Nanobody design against a bacterial DUF1579 domain-containing protein

Target sequence: MRLLLSTAPGEDRKDAMQLYGQLAGKWQTTITYYPINGPERTAIGEWEFGYALEGRAVIDVWQIPTRATALDTGISVECGLCVRVYDPVLDLWKFTFHGPLYRTTINMLAYPIGNEIVQERLEGRDIVRWIFSDITWNDFNWRAIRSKDGGRSWRTEQVLQAKRSEN

Starting nanobody, numbered sequentially along the chain: QVQLQESGGGLVQPGGSLRLSCAASGSTFVGIEMGWYRQAPGKQRELVAAIDFLGDTDYADSVKGRFTISRDNAKNTVYLQMNSLKPEDTAVYYCTAFFAFFDDDYWGQGTQVTVSS

Backbone model:
Amino acid sequence: MRLLLSTAPGEDRKDAMQLYGQLAGKWQTTITYYPINGPERTAIGEWEFGYALEGRAVIDVWQIPTRATALDTGISVECGLCVRVYDPVLDLWKFTFHGPLYRTTINMLAYPIGNEIVQERLEGRDIVRWIFSDITWNDFNWRAIRSKDGGRSWRTEQVLQAKRSEN
Amino acid sequence: QVQLQESGGGLVQPGGSLRLSCAASGSTFVGIEMGWYRQAPGKQRELVAAIDFLGDTDYADSVKGRFTISRDNAKNTVYLQMNSLKPEDTAVYYCTAFFAFFDDDYWGQGTQVTVSS
Repeated sequence: MRLLLSTAPGEDRKDAMQLYGQLAGKWQTTITYYPINGPERTAIGEWEFGYALEGRAVIDVWQIPTRATALDTGISVECGLCVRVYDPVLDLWKFTFHGPLYRTTINMLAYPIGNEIVQERLEGRDIVRWIFSDITWNDFNWRAIRSKDGGRSWRTEQVLQAKRSEN
Repeated sequence: QVQLQESGGGLVQPGGSLRLSCAASGSTFVGIEMGWYRQAPGKQRELVAAIDFLGDTDYADSVKGRFTISRDNAKNTVYLQMNSLKPEDTAVYYCTAFFAFFDDDYWGQGTQVTVSS
């Protein structure tokens, strides 16, 4: 067994790990961007979720384009690494994204609302949410939304549709 | 901060050619899409041509066969080769780029193209 990566949720976090553990595996993604003043754009990428820290963390890597296309073309448009760790005292998840191409670090708190996984942060006076929804074994949706009025109304910045891949 | 800088505009006679260039500076990111819009006096801004990072292109019907868009991803630069220019091509041409992780398109300051005798 490797210290870096594990294949299953840890026993001391078994119930909590089900939240993100349902996403474990590889996914082909179609993301649609909704610029404030421009046309929408769509791109195809890849997202992979796994376990670390003896099954106490969920990690993921995300990129555009897919790995196969990036190898073929030599092009990378976006990539990121996320770490998600459950806090049993606060009964919530702590989420960190690192984006090396744009040199960004983003921290969010995450929790379930119904069947959705809500990941939330404050950005100045804005509320930002990255939400997993409609999760099945083979598919999920995801959206990035922003509120400028304290949660009274929300603008959709991006949506993503994921399909589980066999590779 | 990303900035877009157009070049290559000017005055040309009908039937002539110009090549516009636009470089994105202040970033090593590859844009998801780069392109050109134009705006003639008293008219709405319109798409001329766009090209994504995989090289797929889109053109306005009015320029098909006469204009060719291309990009150099290593230089983060987009080009517009304009051939068989007509007086109705007279406009300010704006470079645009859309990058992942940003919430809107970047726009250049524009370069004037004038086609007249």

The structures and binding effects described here were computed, not measured, and are at best reasonable guesses.

1. The first candidate changed the binder's Ile32 to Met in CDR1, and Ala100 to Leu and Asp105 to Gln in CDR3. Predicted affinity fell sharply. Ile32 and Ala100 had both rested against target Tyr33, and Asp105 had formed a salt bridge with target Arg41. The variant could not be placed reliably, so crowding and lost charge remained only possible causes. The starting design stayed the baseline.

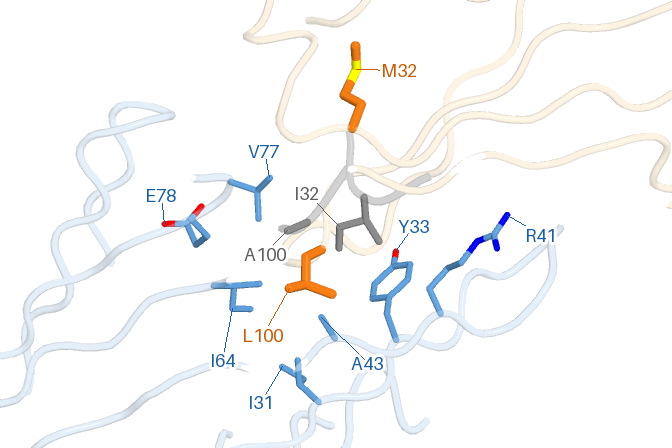
Ala100 to Leu and Ile32 to Met near target Tyr33, Val77 and Glu78, with old side chains gray, new ones orange and target residues blue. Here and below, any dashes link polar atoms that lie close in one sampled model; only those that persist from model to model count as bonds in the text.

2. Changing Asp58 to Lys in the binder's CDR2 gave a predicted gain. Neither side chain made lasting contact with the target, although binder Phe99 now lay against target Tyr102. The local contacts did not explain the result. This candidate became the baseline.

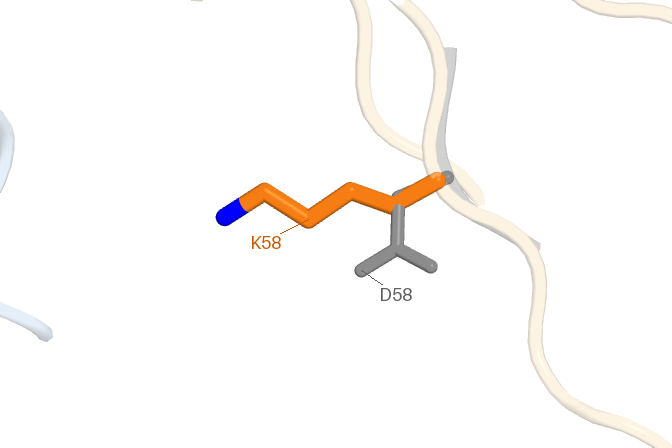
Asp58 to Lys, with no target residue close enough to draw.

3. Three binder changes, Val30 to Ile, Phe101 to Arg and Asp103 to Ala, together raised predicted affinity. Ile30 still touched target Val77, and Ala103 kept the backbone hydrogen bond to target Ile36, a bond that uses no side-chain atoms. Arg101 stayed on target Tyr102 but exchanged target Thr104 and Ile106 for Glu78. A positive side chain beside that acid may have helped, though no change was tested alone. All three entered the baseline.

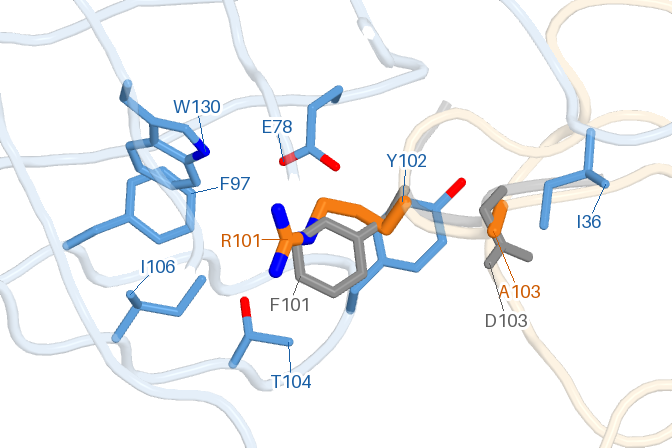
Phe101 to Arg and Asp103 to Ala near target Ile36, Glu78 and Tyr102.

4. Ala103 to Leu with Asp104 to Ser, both in the binder's CDR3, was predicted to destabilize the complex greatly. Leu103 lost the backbone bond to target Ile36 and lay against target Tyr33, Glu157 and Gln158 instead. Ser104 still hydrogen-bonded to target Asn37, but lacked aspartate's bond to that residue's backbone and its packing on the loop. The pair probably loosened the hold of CDR3 on this loop, and the baseline was kept.

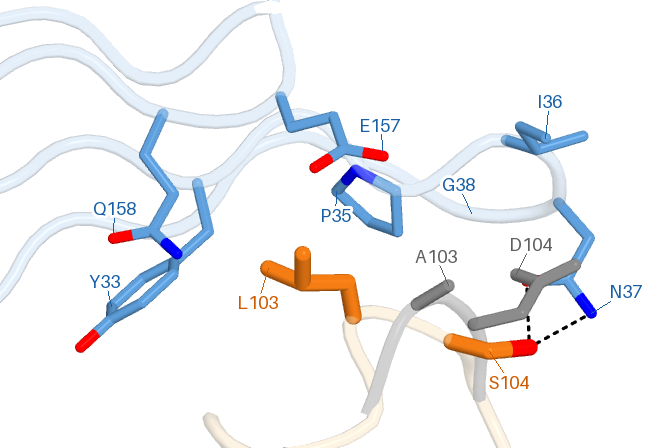
Ala103 to Leu and Asp104 to Ser near target Ile36, Asn37 and Gln158.

5. The next candidate combined binder Ala100 to Leu with Asp104 to Tyr, and was expected to be a much weaker binder. No dependable structure of the complex emerged. Ala100 had sat against target Tyr33 and Glu78, with a backbone bond to target Tyr102, where there may have been little room for leucine. Tyrosine was also unlikely to reproduce the compact hydrogen bonding of Asp104 to target Asn37. Neither change was retained.

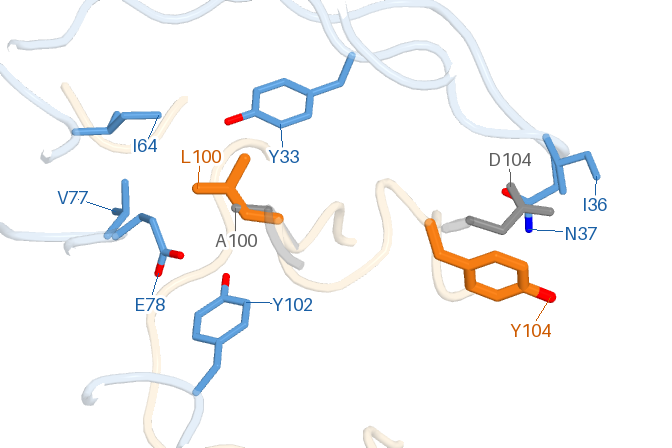
Ala100 to Leu and Asp104 to Tyr near target Tyr33, Asn37 and Glu78.

6. With Phe29 to Tyr and Ile30 to Pro in the binder's CDR1, predicted affinity fell. Tyr29 touched target Leu101 as well as Tyr102, and Pro30 stayed on target Val77, but binder Ile32 lost touch with target Arg41. Proline restricts the backbone and may have reshaped CDR1, although the contacts gave no clear cause. The baseline stood.

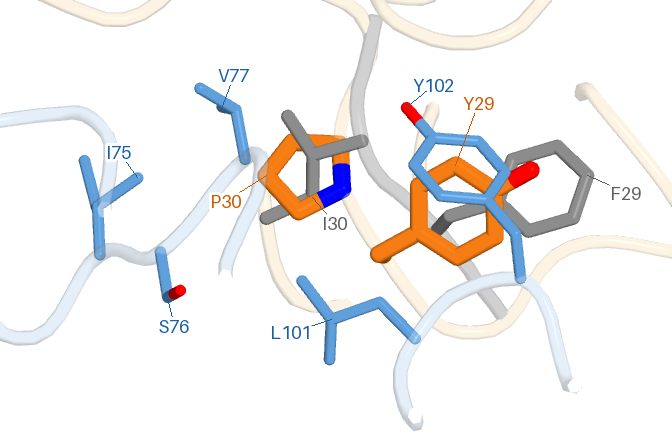
Ile30 to Pro and Phe29 to Tyr near target Val77, Leu101 and Tyr102.

7. A single binder change, Ile32 to Phe, brought a large predicted loss. The ring kept contact with target Arg41 and reached Ala43, but left Val77. In CDR3, binder Ala100 came away from target Glu78, and binder Ala103 lost its backbone bond to target Ile36. In this setting the larger side chain seemed to shift the nanobody on the target's strands. The baseline did not change.

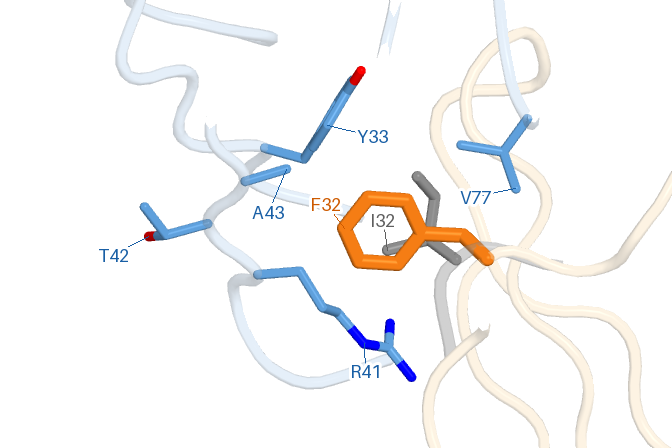
Ile32 to Phe near target Arg41, Ala43 and Val77.

8. Pairing binder Phe29 to Ala with Ile32 to Phe was predicted to stabilize the complex. Phe29 had touched only target Tyr102, whereas Ala29 also packed against target Leu101 and made a backbone-to-backbone hydrogen bond with it. Binder Thr28 gained its own bond to that backbone and touched target Arg103. Phe32 now spanned target Tyr33, Arg41, Ala43 and Val77.
This candidate differed from the previous one only at position 29, so alanine there reversed the outcome, probably by letting CDR1 settle closer and seat the new ring. Ala29 was never tested without Phe32. Both joined the baseline.

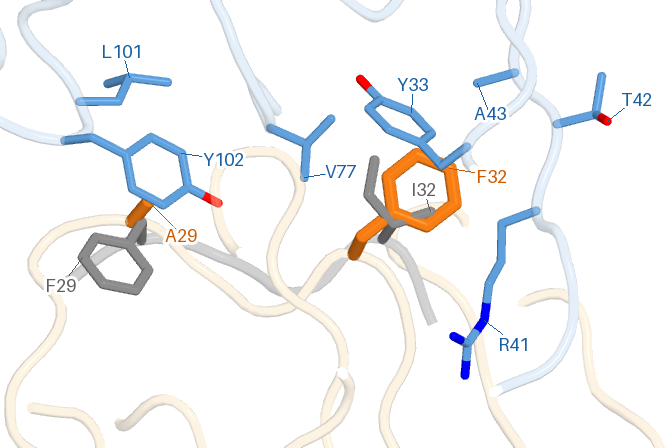
Ile32 to Phe and Phe29 to Ala near target Tyr33, Val77, Leu101 and Tyr102.

9. Predicted affinity dropped steeply when the binder's Glu33 was changed to Lys. Glutamate had formed a salt bridge with target Arg41, which lysine only grazed. Nearby, binder Phe32 lost target Tyr33 and binder Phe53 lost target Ala43. Replacing an attraction with a like charge was the likely cause, and because the change came alone, it gave direct support for an acid here. The baseline kept Glu33.

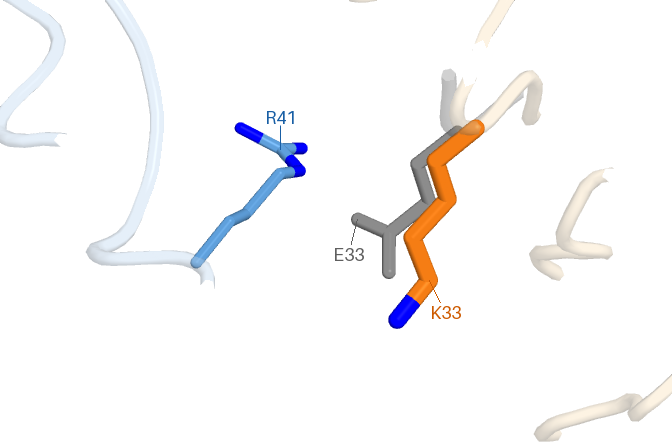
Glu33 to Lys beside target Arg41.

10. Changing binder Thr28 to Asn, Ile30 to Tyr and Phe98 to Val was predicted to destabilize the complex severely. Thr28 had bonded to the backbone of target Leu101, Ile30 had covered target Val77, and Phe98 in CDR3 had lain against target Tyr33, Pro35 and Arg41. Valine would cover less of that patch, but without a trustworthy pose the blame could not be assigned. The baseline was unchanged.

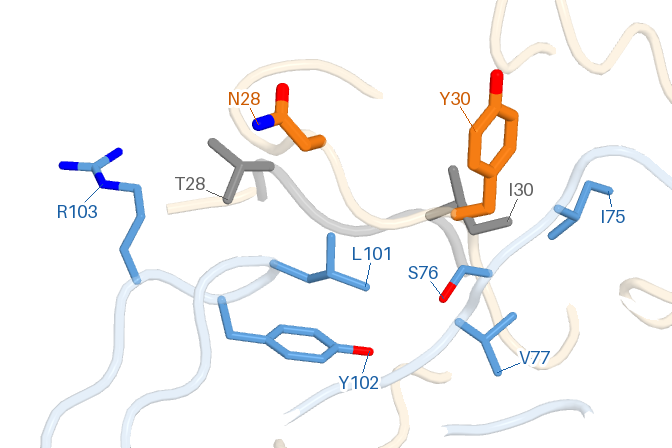
Ile30 to Tyr and Thr28 to Asn near target Val77, Leu101 and Arg103.

11. A candidate with binder Ile30 to Glu, Phe32 to Val and Phe98 to Lys was expected to be a far weaker binder. Its position on the target was uncertain. The changes removed both rings that had packed against target Tyr33 and Arg41, put an acid where nonpolar target Val77 had been covered, and brought a positive charge toward Arg41. Any of these could have been costly, and none was carried forward.

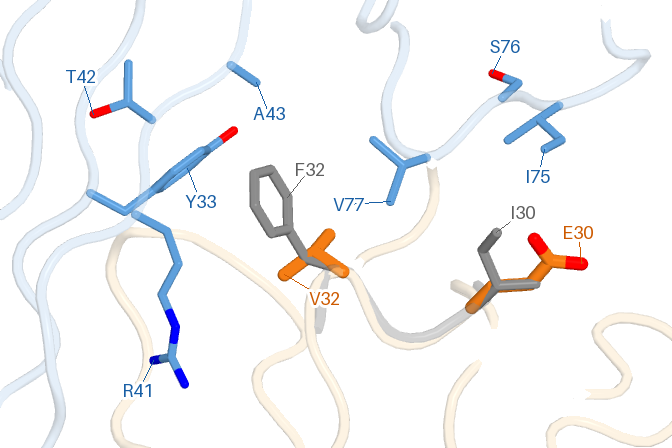
Phe32 to Val and Ile30 to Glu near target Tyr33, Arg41 and Val77, with the variant laid onto the baseline's pose.

12. The binder's Thr28 to Ile, made alone, lowered predicted affinity. Isoleucine packed against target Leu101 and Arg103, but the hydrogen bond to the Leu101 backbone disappeared, and binder Phe32 slipped off target Val77. Both side chains branch at the beta carbon, but only threonine has a hydroxyl, which suggested that the polar bond was worth more than added nonpolar surface. Thr28 stayed in the baseline.

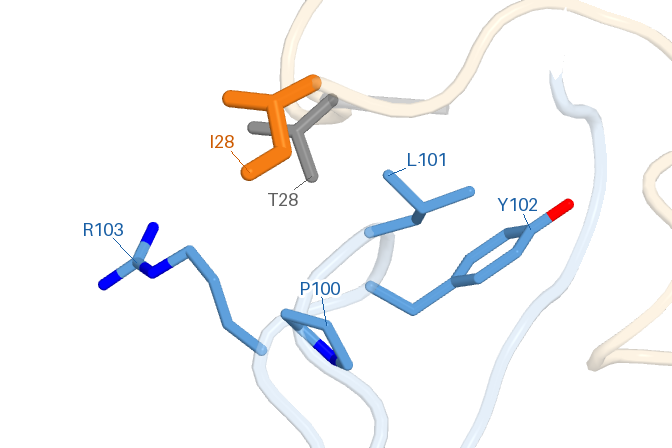
Thr28 to Ile near target Leu101 and Arg103.

13. Binder Ile30 to Leu, Leu54 to Thr and Asp104 to Leu together produced a large predicted loss. Leu30 still met target Val77, and Thr54 in CDR2 gave up only a faint contact with target Thr69. Leu104, however, lost the hydrogen bonds to target Asn37 and merely brushed target Pro35, while the backbone bond from binder Ala103 to target Ile36 also vanished. Position 104 was thus the likeliest cause, though it was not isolated. The baseline held.

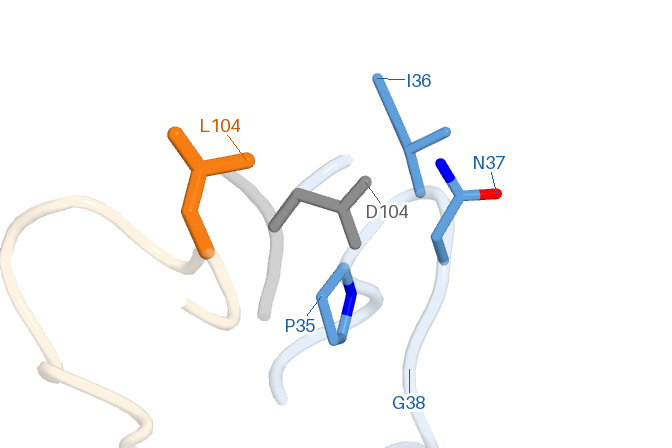
Asp104 to Leu near target Pro35, Ile36 and Asn37.

14. After binder Phe32 to Gly, Phe99 to Ala and Arg101 to Gly, predicted affinity fell a long way. These changes stripped away the ring over target Tyr33 and Val77, the ring against target Tyr102, and the arginine reaching target Glu78 and Phe97. No convincing complex was modelled. Lost packing and the added flexibility of glycine could both have contributed, and the baseline was retained.

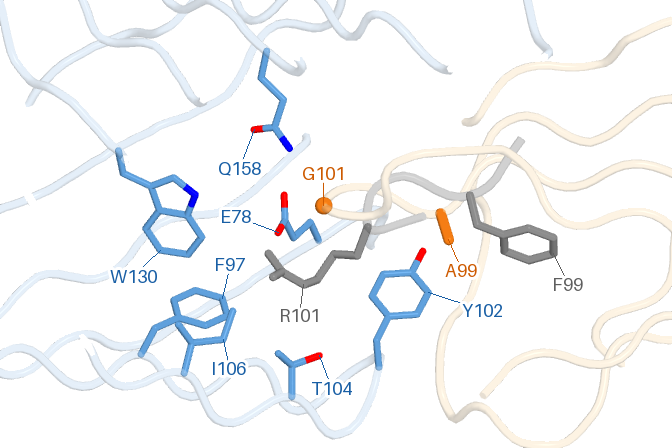
Arg101 to Gly and Phe99 to Ala near target Glu78, Phe97 and Tyr102.

15. Changing the binder's Asp104 to Ile and Asp105 to Gln was predicted to destabilize the complex strongly. Ile104 made no persistent target contact. Gln105 picked up contacts with target Asn37 and Gly38, but offered target Arg41 only a neutral hydrogen bond in place of a salt bridge. Across the interface, binder Ala29 lost its backbone bond to target Leu101, suggesting that the whole nanobody had shifted. Neither change was kept.

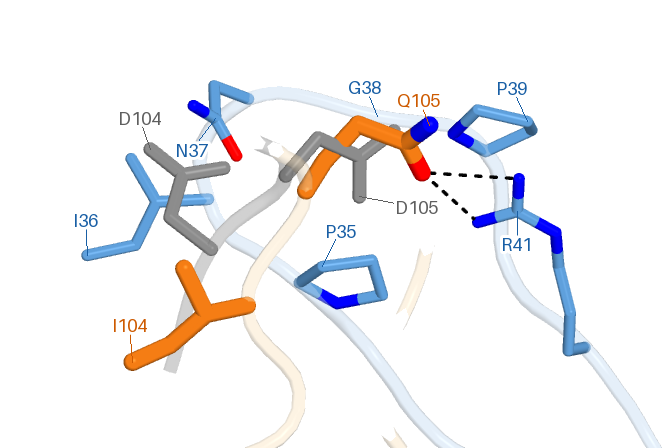
Asp104 to Ile and Asp105 to Gln near target Asn37, Gly38 and Arg41.

The best design overall was candidate 8, which carried Phe29 to Ala, Val30 to Ile, Ile32 to Phe, Asp58 to Lys, Phe101 to Arg and Asp103 to Ala. It was expected to be a much stronger binder than the starting nanobody, and its interface was modelled with confidence.

Final sequence: QVQLQESGGGLVQPGGSLRLSCAASGSTAIGFEMGWYRQAPGKQRELVAAIDFLGDTKYADSVKGRFTISRDNAKNTVYLQMNSLKPEDTAVYYCTAFFARFADDYWGQGTQVTVSS

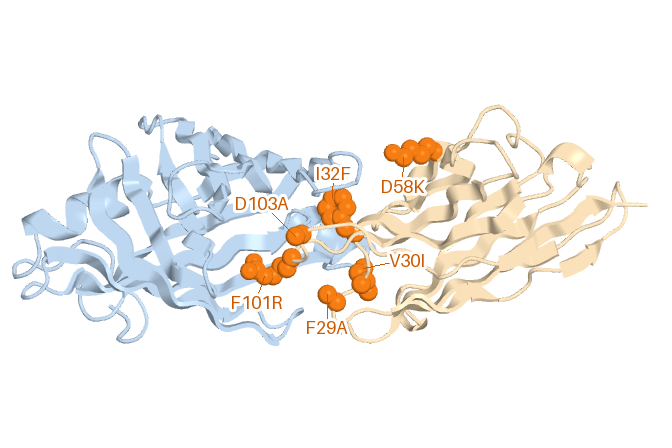
The whole final complex, with the target pale blue, the binder pale orange and side chains that differ from the start as orange spheres.

The predictions favored a nonpolar center with polar anchors around it. Binder Phe32 and Phe98 covered target Tyr33 and Arg41, while binder Ile30 and Phe53 met target Val77 and, for Phe53, the neighboring nonpolar residues. Target Arg41 was best served by acids, clearly at binder Glu33 and probably at Asp105. At the target's Leu101 and Tyr102 loop, the favored arrangement was a hydroxyl at binder position 28, a small residue at 29, and packing from binder Phe99, Arg101 and Phe102. The target's Ile36 and Asn37 loop was held by the backbone of binder Ala103 and by Asp104, and every candidate that replaced this aspartate showed a large predicted loss, though always alongside other changes.

The predictions argued against a positive charge at binder position 33, isoleucine at 28, and phenylalanine at both 29 and 32. Less directly, they disfavored enlarging binder Ala100 or Ala103, removing the central aromatic rings, and trading the hydrogen bonds of Asp104 for nonpolar bulk.